The target was the signal transduction protein TRAP from Bacillota, possibly a single domain of it, and the binder was a 63-residue miniprotein. All structures and outcomes here were computed, and none was measured in an experiment.

Target sequence: MLIVTAYYLCKEGKRDEVLEYCQENIRETRKEPGNISYMHYPDPENDNGVFVLEKWENETLFDKHDKTEHHRKFSALRRPLLQPNSYEITIYNAEPNDRENDRVHEFVKNHIN

Starting binder: SVKEVVEKMLKEALEAGGEVDDESEKALIIKVYLENSPEFLEYLKENPDATPEEIYEYLMSGH

Structure prediction before any mutation:
């Protein structure tokens, strides 16, 4: 499984506009083969910041995402609204670790019906 | 002027009744760059003969 994190800074007063343009991109990305999840989150501690979390089955399907019309259109709309050199991306190869989920499920069984 | 050409293109896209969605998206992208990108204004000065379609393809390619 591929986990992708990104962060970018919008220009002052532009974040709502960027997130509005992102709505179609989010909807269409979630329909792509191999997309497990996809979201852009406003940073609650920086009015210009956006955090991105993506989960993909593999790198090949993630690479195809870059060439989709919805991603290309969103990227074009977003580009002039970003602060220069503010986009960061990190890609992980990872699998879910059920350790914490198993603890939470045991707690719920023992304390909450 | 390039500004006048793009404004006419935006006006035509907003007033078009046919395949408006594709032209409306092109117009929106160009409008966002006109309003927010000094680099785009420099590109237009350096490319005074660029057609609206050439401009759109330039922006969509990540330049």
């Amino acid at each position: 499984m591929l986990i992708v994190t990104a962060y970018y800074l919008c220009k002052e007063g532009k974040r709502d506009e960027v997130l509005e343009y992102c709505q179609e991109n989010i909807r269409e990305t979630r329909k792509e083969p191999g997309n497990i999840s996809y979201m852009h989150y406003p940073d609650p501690e920086n009015d210009n910041g956006v955090f991105v979390l993506e989960k993909w089955e593999n790198e090949t399907l993630f690479d195809k995402h870059d060439k989709t019309e919805h991603h290309r259109k969103f990227s074009a709309l977003r580009r002039p609204l970003l602060q220069p050199n503010s986009y960061e991306i990190t890609i992980y190869n990872a699998e879910p670790n059920d350790r914490e989920n198993d603890r939470v499920h045991e707690f719920v069984k023992n304390h909450i019906n | 002027s390039v500004k006048e050409v793009v404004e006419k293109m935006l006006k035509e896209a907003l007033e078009a009744g046919g395949e408006v969605d594709d032209e409306s998206e092109k117009a929106l992208i160009i409008k966002v760059y006109l309003e927010n990108s000094p680099e785009f204004l420099e590109y237009l000065k350096e490319n005074p003969d660029a057609t609206p379609e050439e401009i759109y393809e330039y922006l969509m390619s990540g330049h």

The site was largely helical. The target's Tyr21, Ala76, Leu77, Pro80 and Leu81 formed a nonpolar patch, bordered by Lys11, Lys14, Arg72, Lys73 and Arg79 and by the acidic Glu24 and Glu69. The binder faced it with its second and fourth helices. Each step applied one or two swaps to the template, the best design up to that point.

## Step 1: E25D/Y33F

E25D/Y33F scored far below the template, and the complex could not be modelled with confidence. Binder Glu25 had formed a salt bridge with target Lys73. Binder Tyr33 had rested on the target's Ala76 and Pro80, hydrogen-bonding to Arg79 and the Ala76 backbone. Aspartate has less reach and phenylalanine lacks the hydroxyl, so either swap may have cost a polar contact.

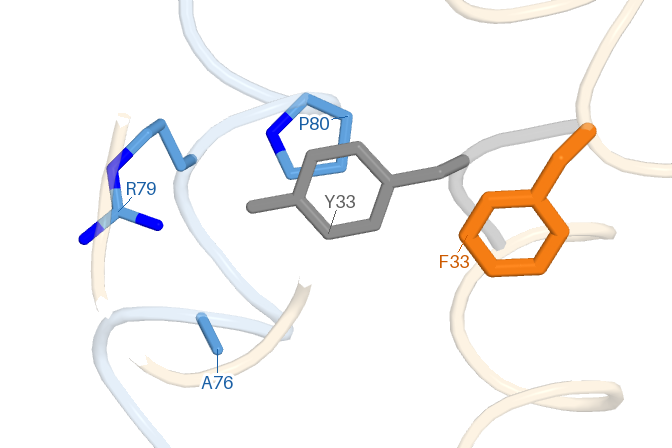
Y33F overlaid on the earlier pose near target Ala76, Arg79 and Pro80, with the old side chain gray, the new one orange and target residues blue. Here and below, any dashes link polar atoms that lie close in one sampled model; the text counts only contacts that most of the models share.

## Step 2: N36Q/M60W

N36Q/M60W also fell far below the template, with no reliable placement. Binder Asn36 had hydrogen-bonded to the target's Lys14 and, through backbone, Lys11, while touching Pro80 and Leu81. Binder Met60 had lain against target Arg72 and Lys73. Both replacements were larger and may have fitted poorly, but their effects were not separated.

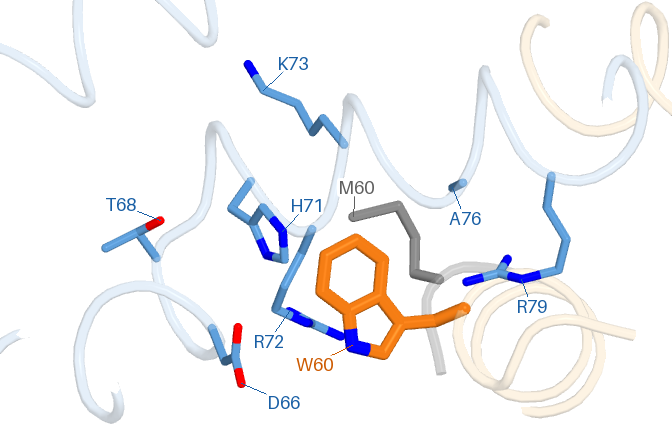
M60W overlaid on the earlier pose, with target residues including Arg72, Lys73 and Ala76.

## Step 3: V32Q/G62K

With V32Q/G62K, the design scored far below the template and its position became uncertain. Binder Val32 had sat against target Tyr21 and Leu81, a greasy spot for a polar amide. Binder Gly62 had grazed target Arg79, which could repel a lysine.

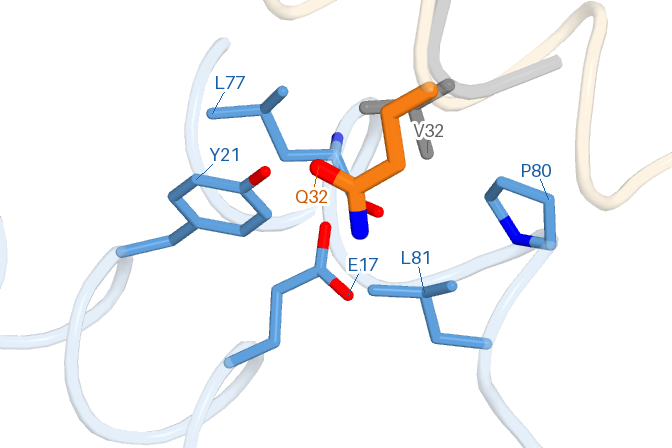
V32Q overlaid on the earlier pose near target Tyr21, Leu77 and Leu81.

## Step 4: E25W/N36D

E25W/N36D came out far below the template, again without a dependable complex. Tryptophan at binder position 25 could not form the salt bridge to target Lys73. Aspartate at 36 might have paired with target Lys14, but would also have put a charge beside nonpolar Pro80 and Leu81.

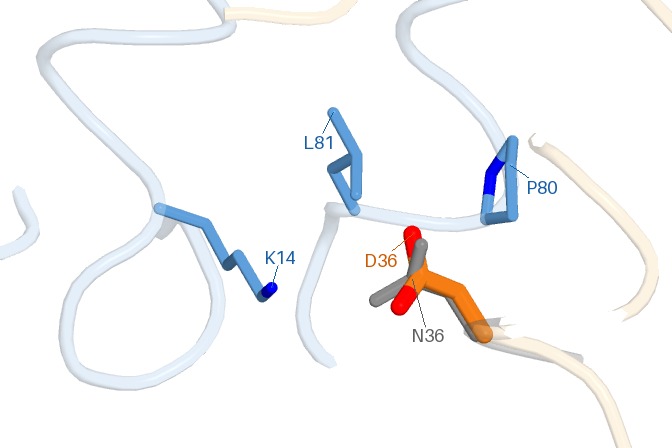
N36D overlaid on the earlier pose near target Lys14, Pro80 and Leu81.

## Step 5: E25K/G62N

E25K/G62N scored far below the template and yielded no trustworthy binding mode. Reversing the charge at binder position 25 could have relieved repulsion from target Glu24 and Glu69, but set lysine against its former partner, Lys73. Losing the flexible binder Gly62 may also have contributed.

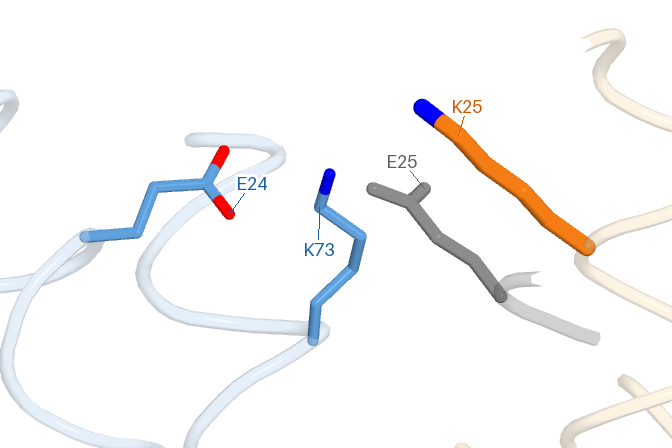
E25K overlaid on the earlier pose near target Glu24 and Lys73.

## Step 6: I29W/S61E

The pair I29W/S61E landed far below the template, leaving the docking unresolved. Binder Ile29 had nestled against target Leu77, where an indole ring may have been too bulky. Binder Ser61 had only brushed target Arg72, and any attraction from glutamate did not rescue the pair.

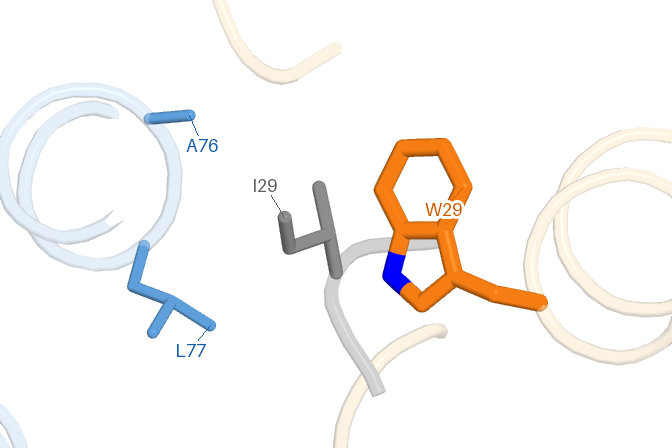
I29W overlaid on the earlier pose near target Ala76 and Leu77.

## Step 7: N36S

N36S alone scored far below the template, with no confidently placed binder. Serine was probably too short both to reach target Lys14 and to cover Pro80 and Leu81, as binder Asn36 had done.

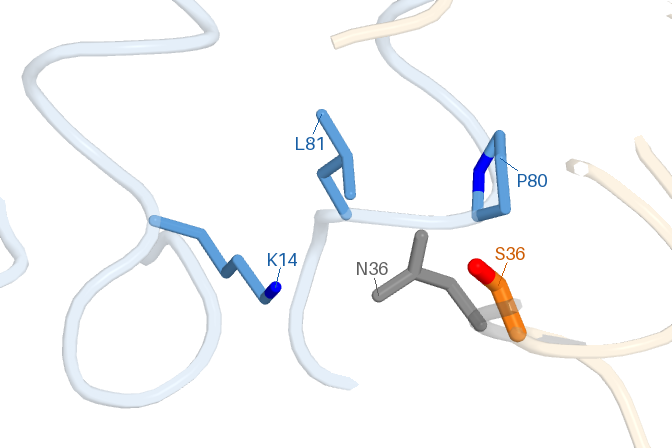
N36S overlaid on the earlier pose near target Lys14, Pro80 and Leu81.

## Step 8: I29A

I29A dropped the design far below the template, and no convincing complex emerged. Trimming binder Ile29 to a methyl group presumably left target Leu77 poorly covered.

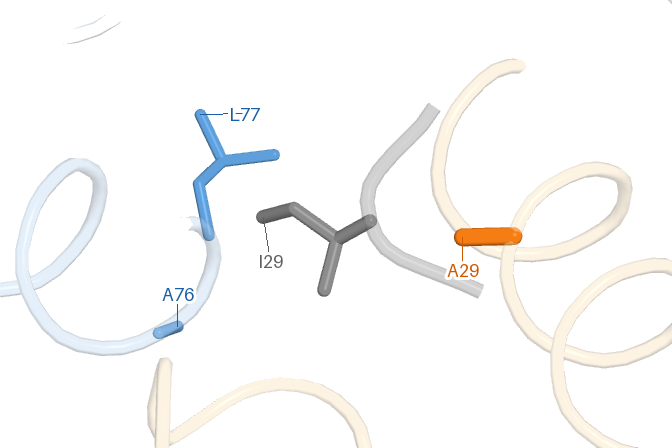
I29A overlaid on the earlier pose near target Ala76 and Leu77.

## Step 9: E19D

E19D scored above the template and was carried forward. This binder loop position made no consistent contact with the target as either glutamate or aspartate, so the contacts did not explain the gain.

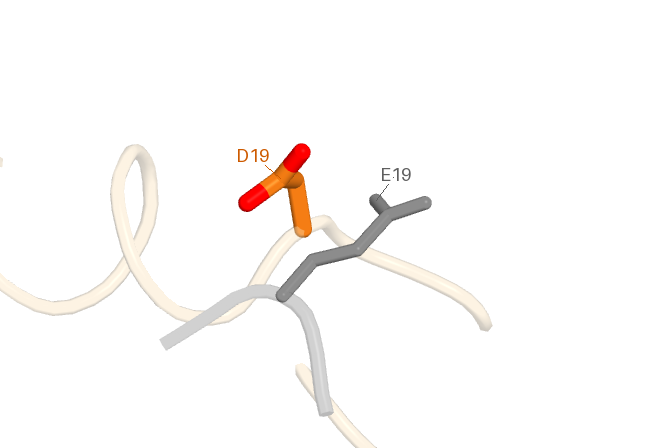
E19D, with no target residue close enough to be drawn.

## Step 10: Y33W/P52L

Y33W/P52L rose above the template, and both swaps were kept. Binder Trp33 retained the hydrogen bond to the target's Ala76 backbone and the contact with Pro80. It no longer packed against Ala76, and it lay against Arg79 instead of hydrogen-bonding to it. An indole offers both a donor and a broad face for arginine, which may have suited this spot. Binder position 52, in the fourth helix, stayed clear of the target, but a contribution from leucine could not be excluded.

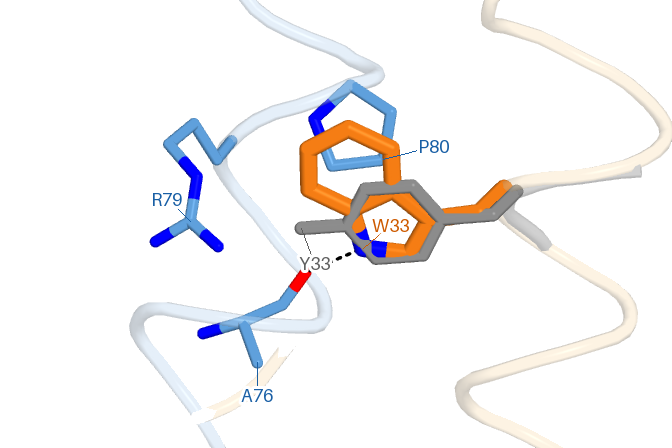
Y33W near target Ala76, Arg79 and Pro80.

## Step 11: I29A/H63V

I29A/H63V scored below the template and was not kept. Binder Ala29 scarcely reached target Leu77. At the binder's C-terminus, Val63 settled on target Ser75 and Ala76, whereas histidine had only skimmed Arg79. Elsewhere, binder Asn36 lost its hydrogen bond to target Lys14, and binder Met60 left target Lys73.

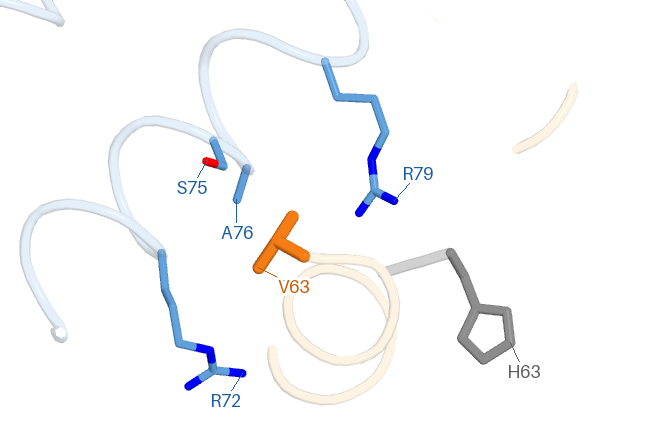
H63V, with the old binder overlaid on the new pose, near target Arg72, Ser75, Ala76 and Arg79.

## Step 12: L28I/G62N

L28I/G62N finished below the template. Binder Leu28 had packed against target Leu77, which isoleucine hardly touched, perhaps because it branches nearer the backbone. Binder Asn62, like glycine, merely grazed target Arg79. The binder's Val32 also lost a contact with target Leu77, and its Asn36 lost the bond to target Lys14.

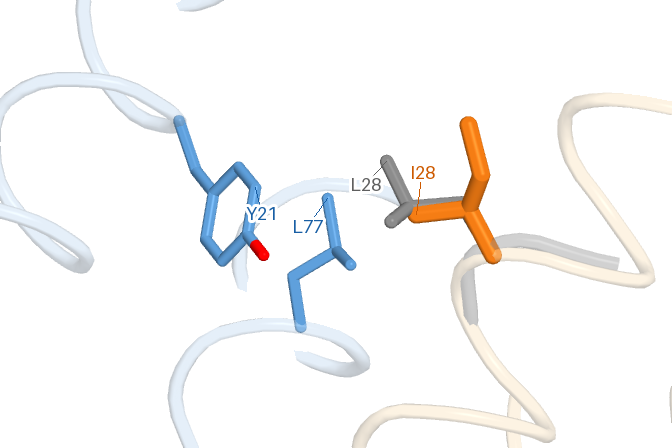
L28I near target Tyr21 and Leu77.

## Step 13: I29A

On the current template, I29A alone scored far below its parent. Binder Ala29 again made only marginal contact with target Leu77. The same swap had cost less alongside H63V in step 11, suggesting that Val63 partly compensated.

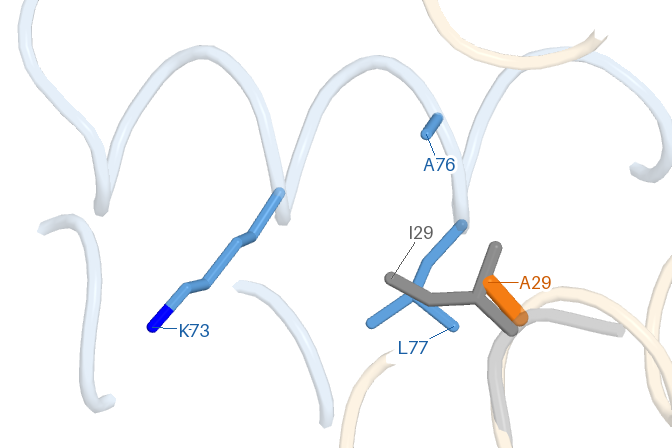
I29A near target Lys73, Ala76 and Leu77.

## Step 14: E25F

E25F put the design far below the template, with no credible pose. Phenylalanine removed a charge near target Glu24 but could not pair with Lys73. Aspartate, tryptophan and lysine had fared similarly in double swaps, consistent with binder position 25 needing both the charge and the length of glutamate.

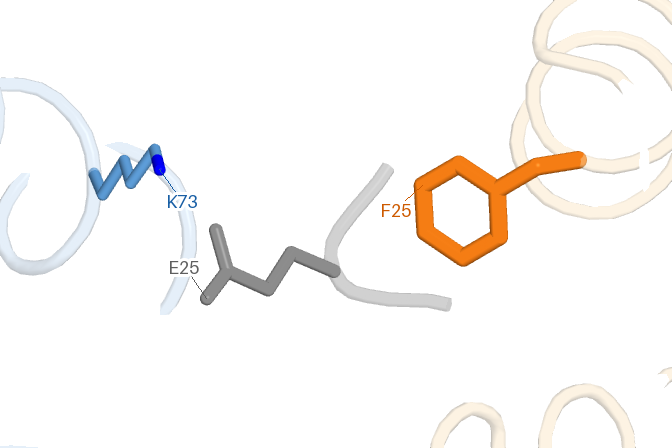
E25F overlaid on the earlier pose near target Lys73.

## Step 15: M60Y

M60Y scored below the template. Binder Tyr60 kept the contact with target Arg72 but exchanged Lys73 for Ala76. The binder's Ile29 gained target Ala76, its Val32 lost target Leu77, and its Glu25 came close to the like-charged target Glu69. A rigid ring may have fitted less well than flexible methionine, in keeping with the tryptophan variant in step 2.

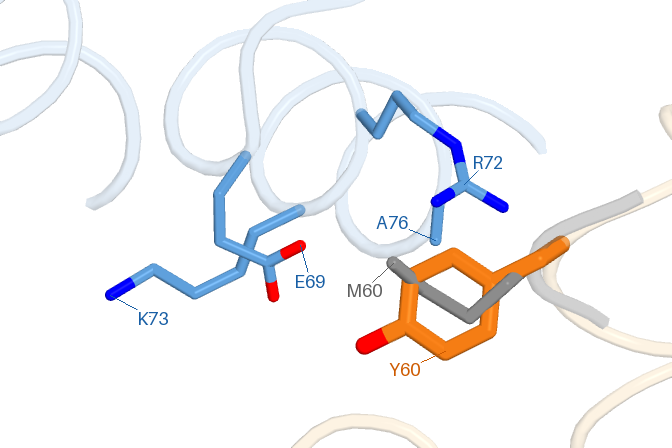
M60Y near target Glu69, Arg72, Lys73 and Ala76.

## Step 16: V5R/H63V

V5R/H63V came in above the template and replaced it. Binder position 5, in the first helix, had no lasting target contact before or after. Binder Val63 traded histidine's glancing contact with target Arg79 for packing against Arg72, Ser75 and Ala76. The binder's Ile29 and Met60 both gained target Ala76, although Met60 left Lys73. Closer nonpolar packing around Ala76 was a plausible cause, supported by steps 11 and 13, but V5R was never tested alone.

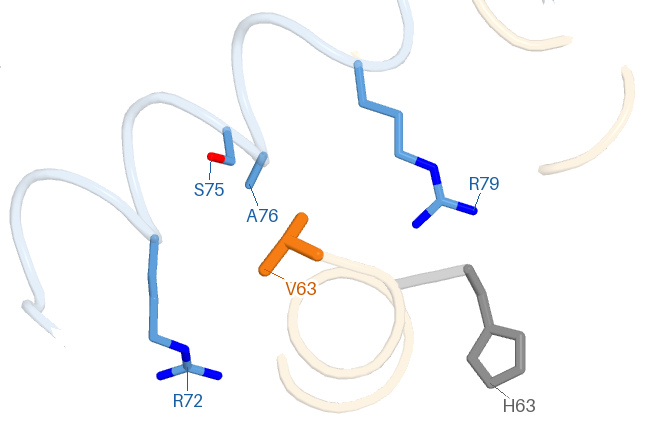
H63V, with the old binder overlaid on the new pose, near target Arg72, Ser75, Ala76 and Arg79.

## Step 17: I29A

Applied to this template, I29A scored below it. Binder Ile29 had spanned target Lys73, Ala76 and Leu77, while alanine kept only a faint touch on Leu77. As in step 11, the loss was milder with Val63 present, yet isoleucine remained preferred.

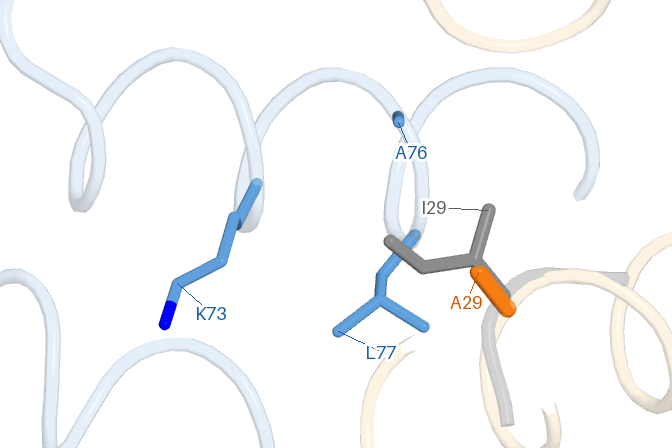
I29A near target Lys73, Ala76 and Leu77.

## The final design

The best design came from step 16 and carried V5R, E19D, Y33W, P52L and H63V. It scored far above the starting binder, and its interface was predicted with confidence.

Final binder: SVKERVEKMLKEALEAGGDVDDESEKALIIKVWLENSPEFLEYLKENPDATLEEIYEYLMSGV

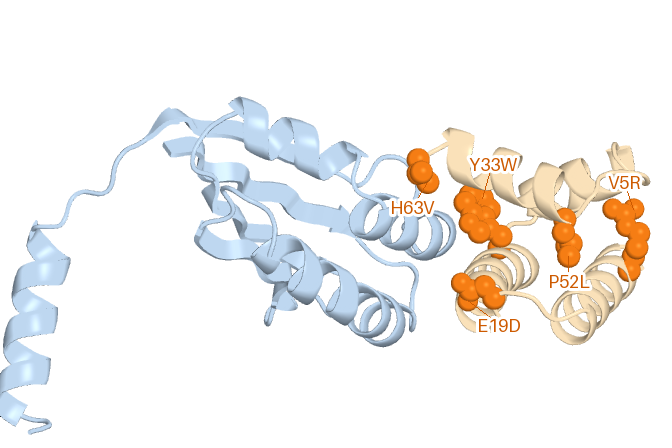
The final complex, with the target pale blue, the binder pale orange and side chains that differ from the start as orange spheres.

## What the target wanted

The predictions favored aliphatic binder side chains over the target's nonpolar patch: Leu28 on Leu77, Ile29 across Lys73, Ala76 and Leu77, and Val32 on Tyr21, Leu77 and Leu81. Binder Trp33 added an aromatic face against target Arg79 and Pro80 and a hydrogen bond to the Ala76 backbone. Two polar binder residues flanked this core, with Glu25 pairing with target Lys73 and Asn36 bonding to target Lys14 and Lys11.

At the binder's C-terminal end, the preferred arrangement had flexible Met60 and compact Val63 around target Arg72 and Ala76, with Gly62 making a backbone hydrogen bond to target Arg79.

Single swaps argued against alanine at binder position 29, serine at 36, phenylalanine at 25 and tyrosine at 60. Paired swaps cautioned, less conclusively, against other replacements for Glu25 or Asn36, isoleucine at 28, tryptophan at 29 or 60, glutamine at 32, phenylalanine at 33 and larger residues at 62.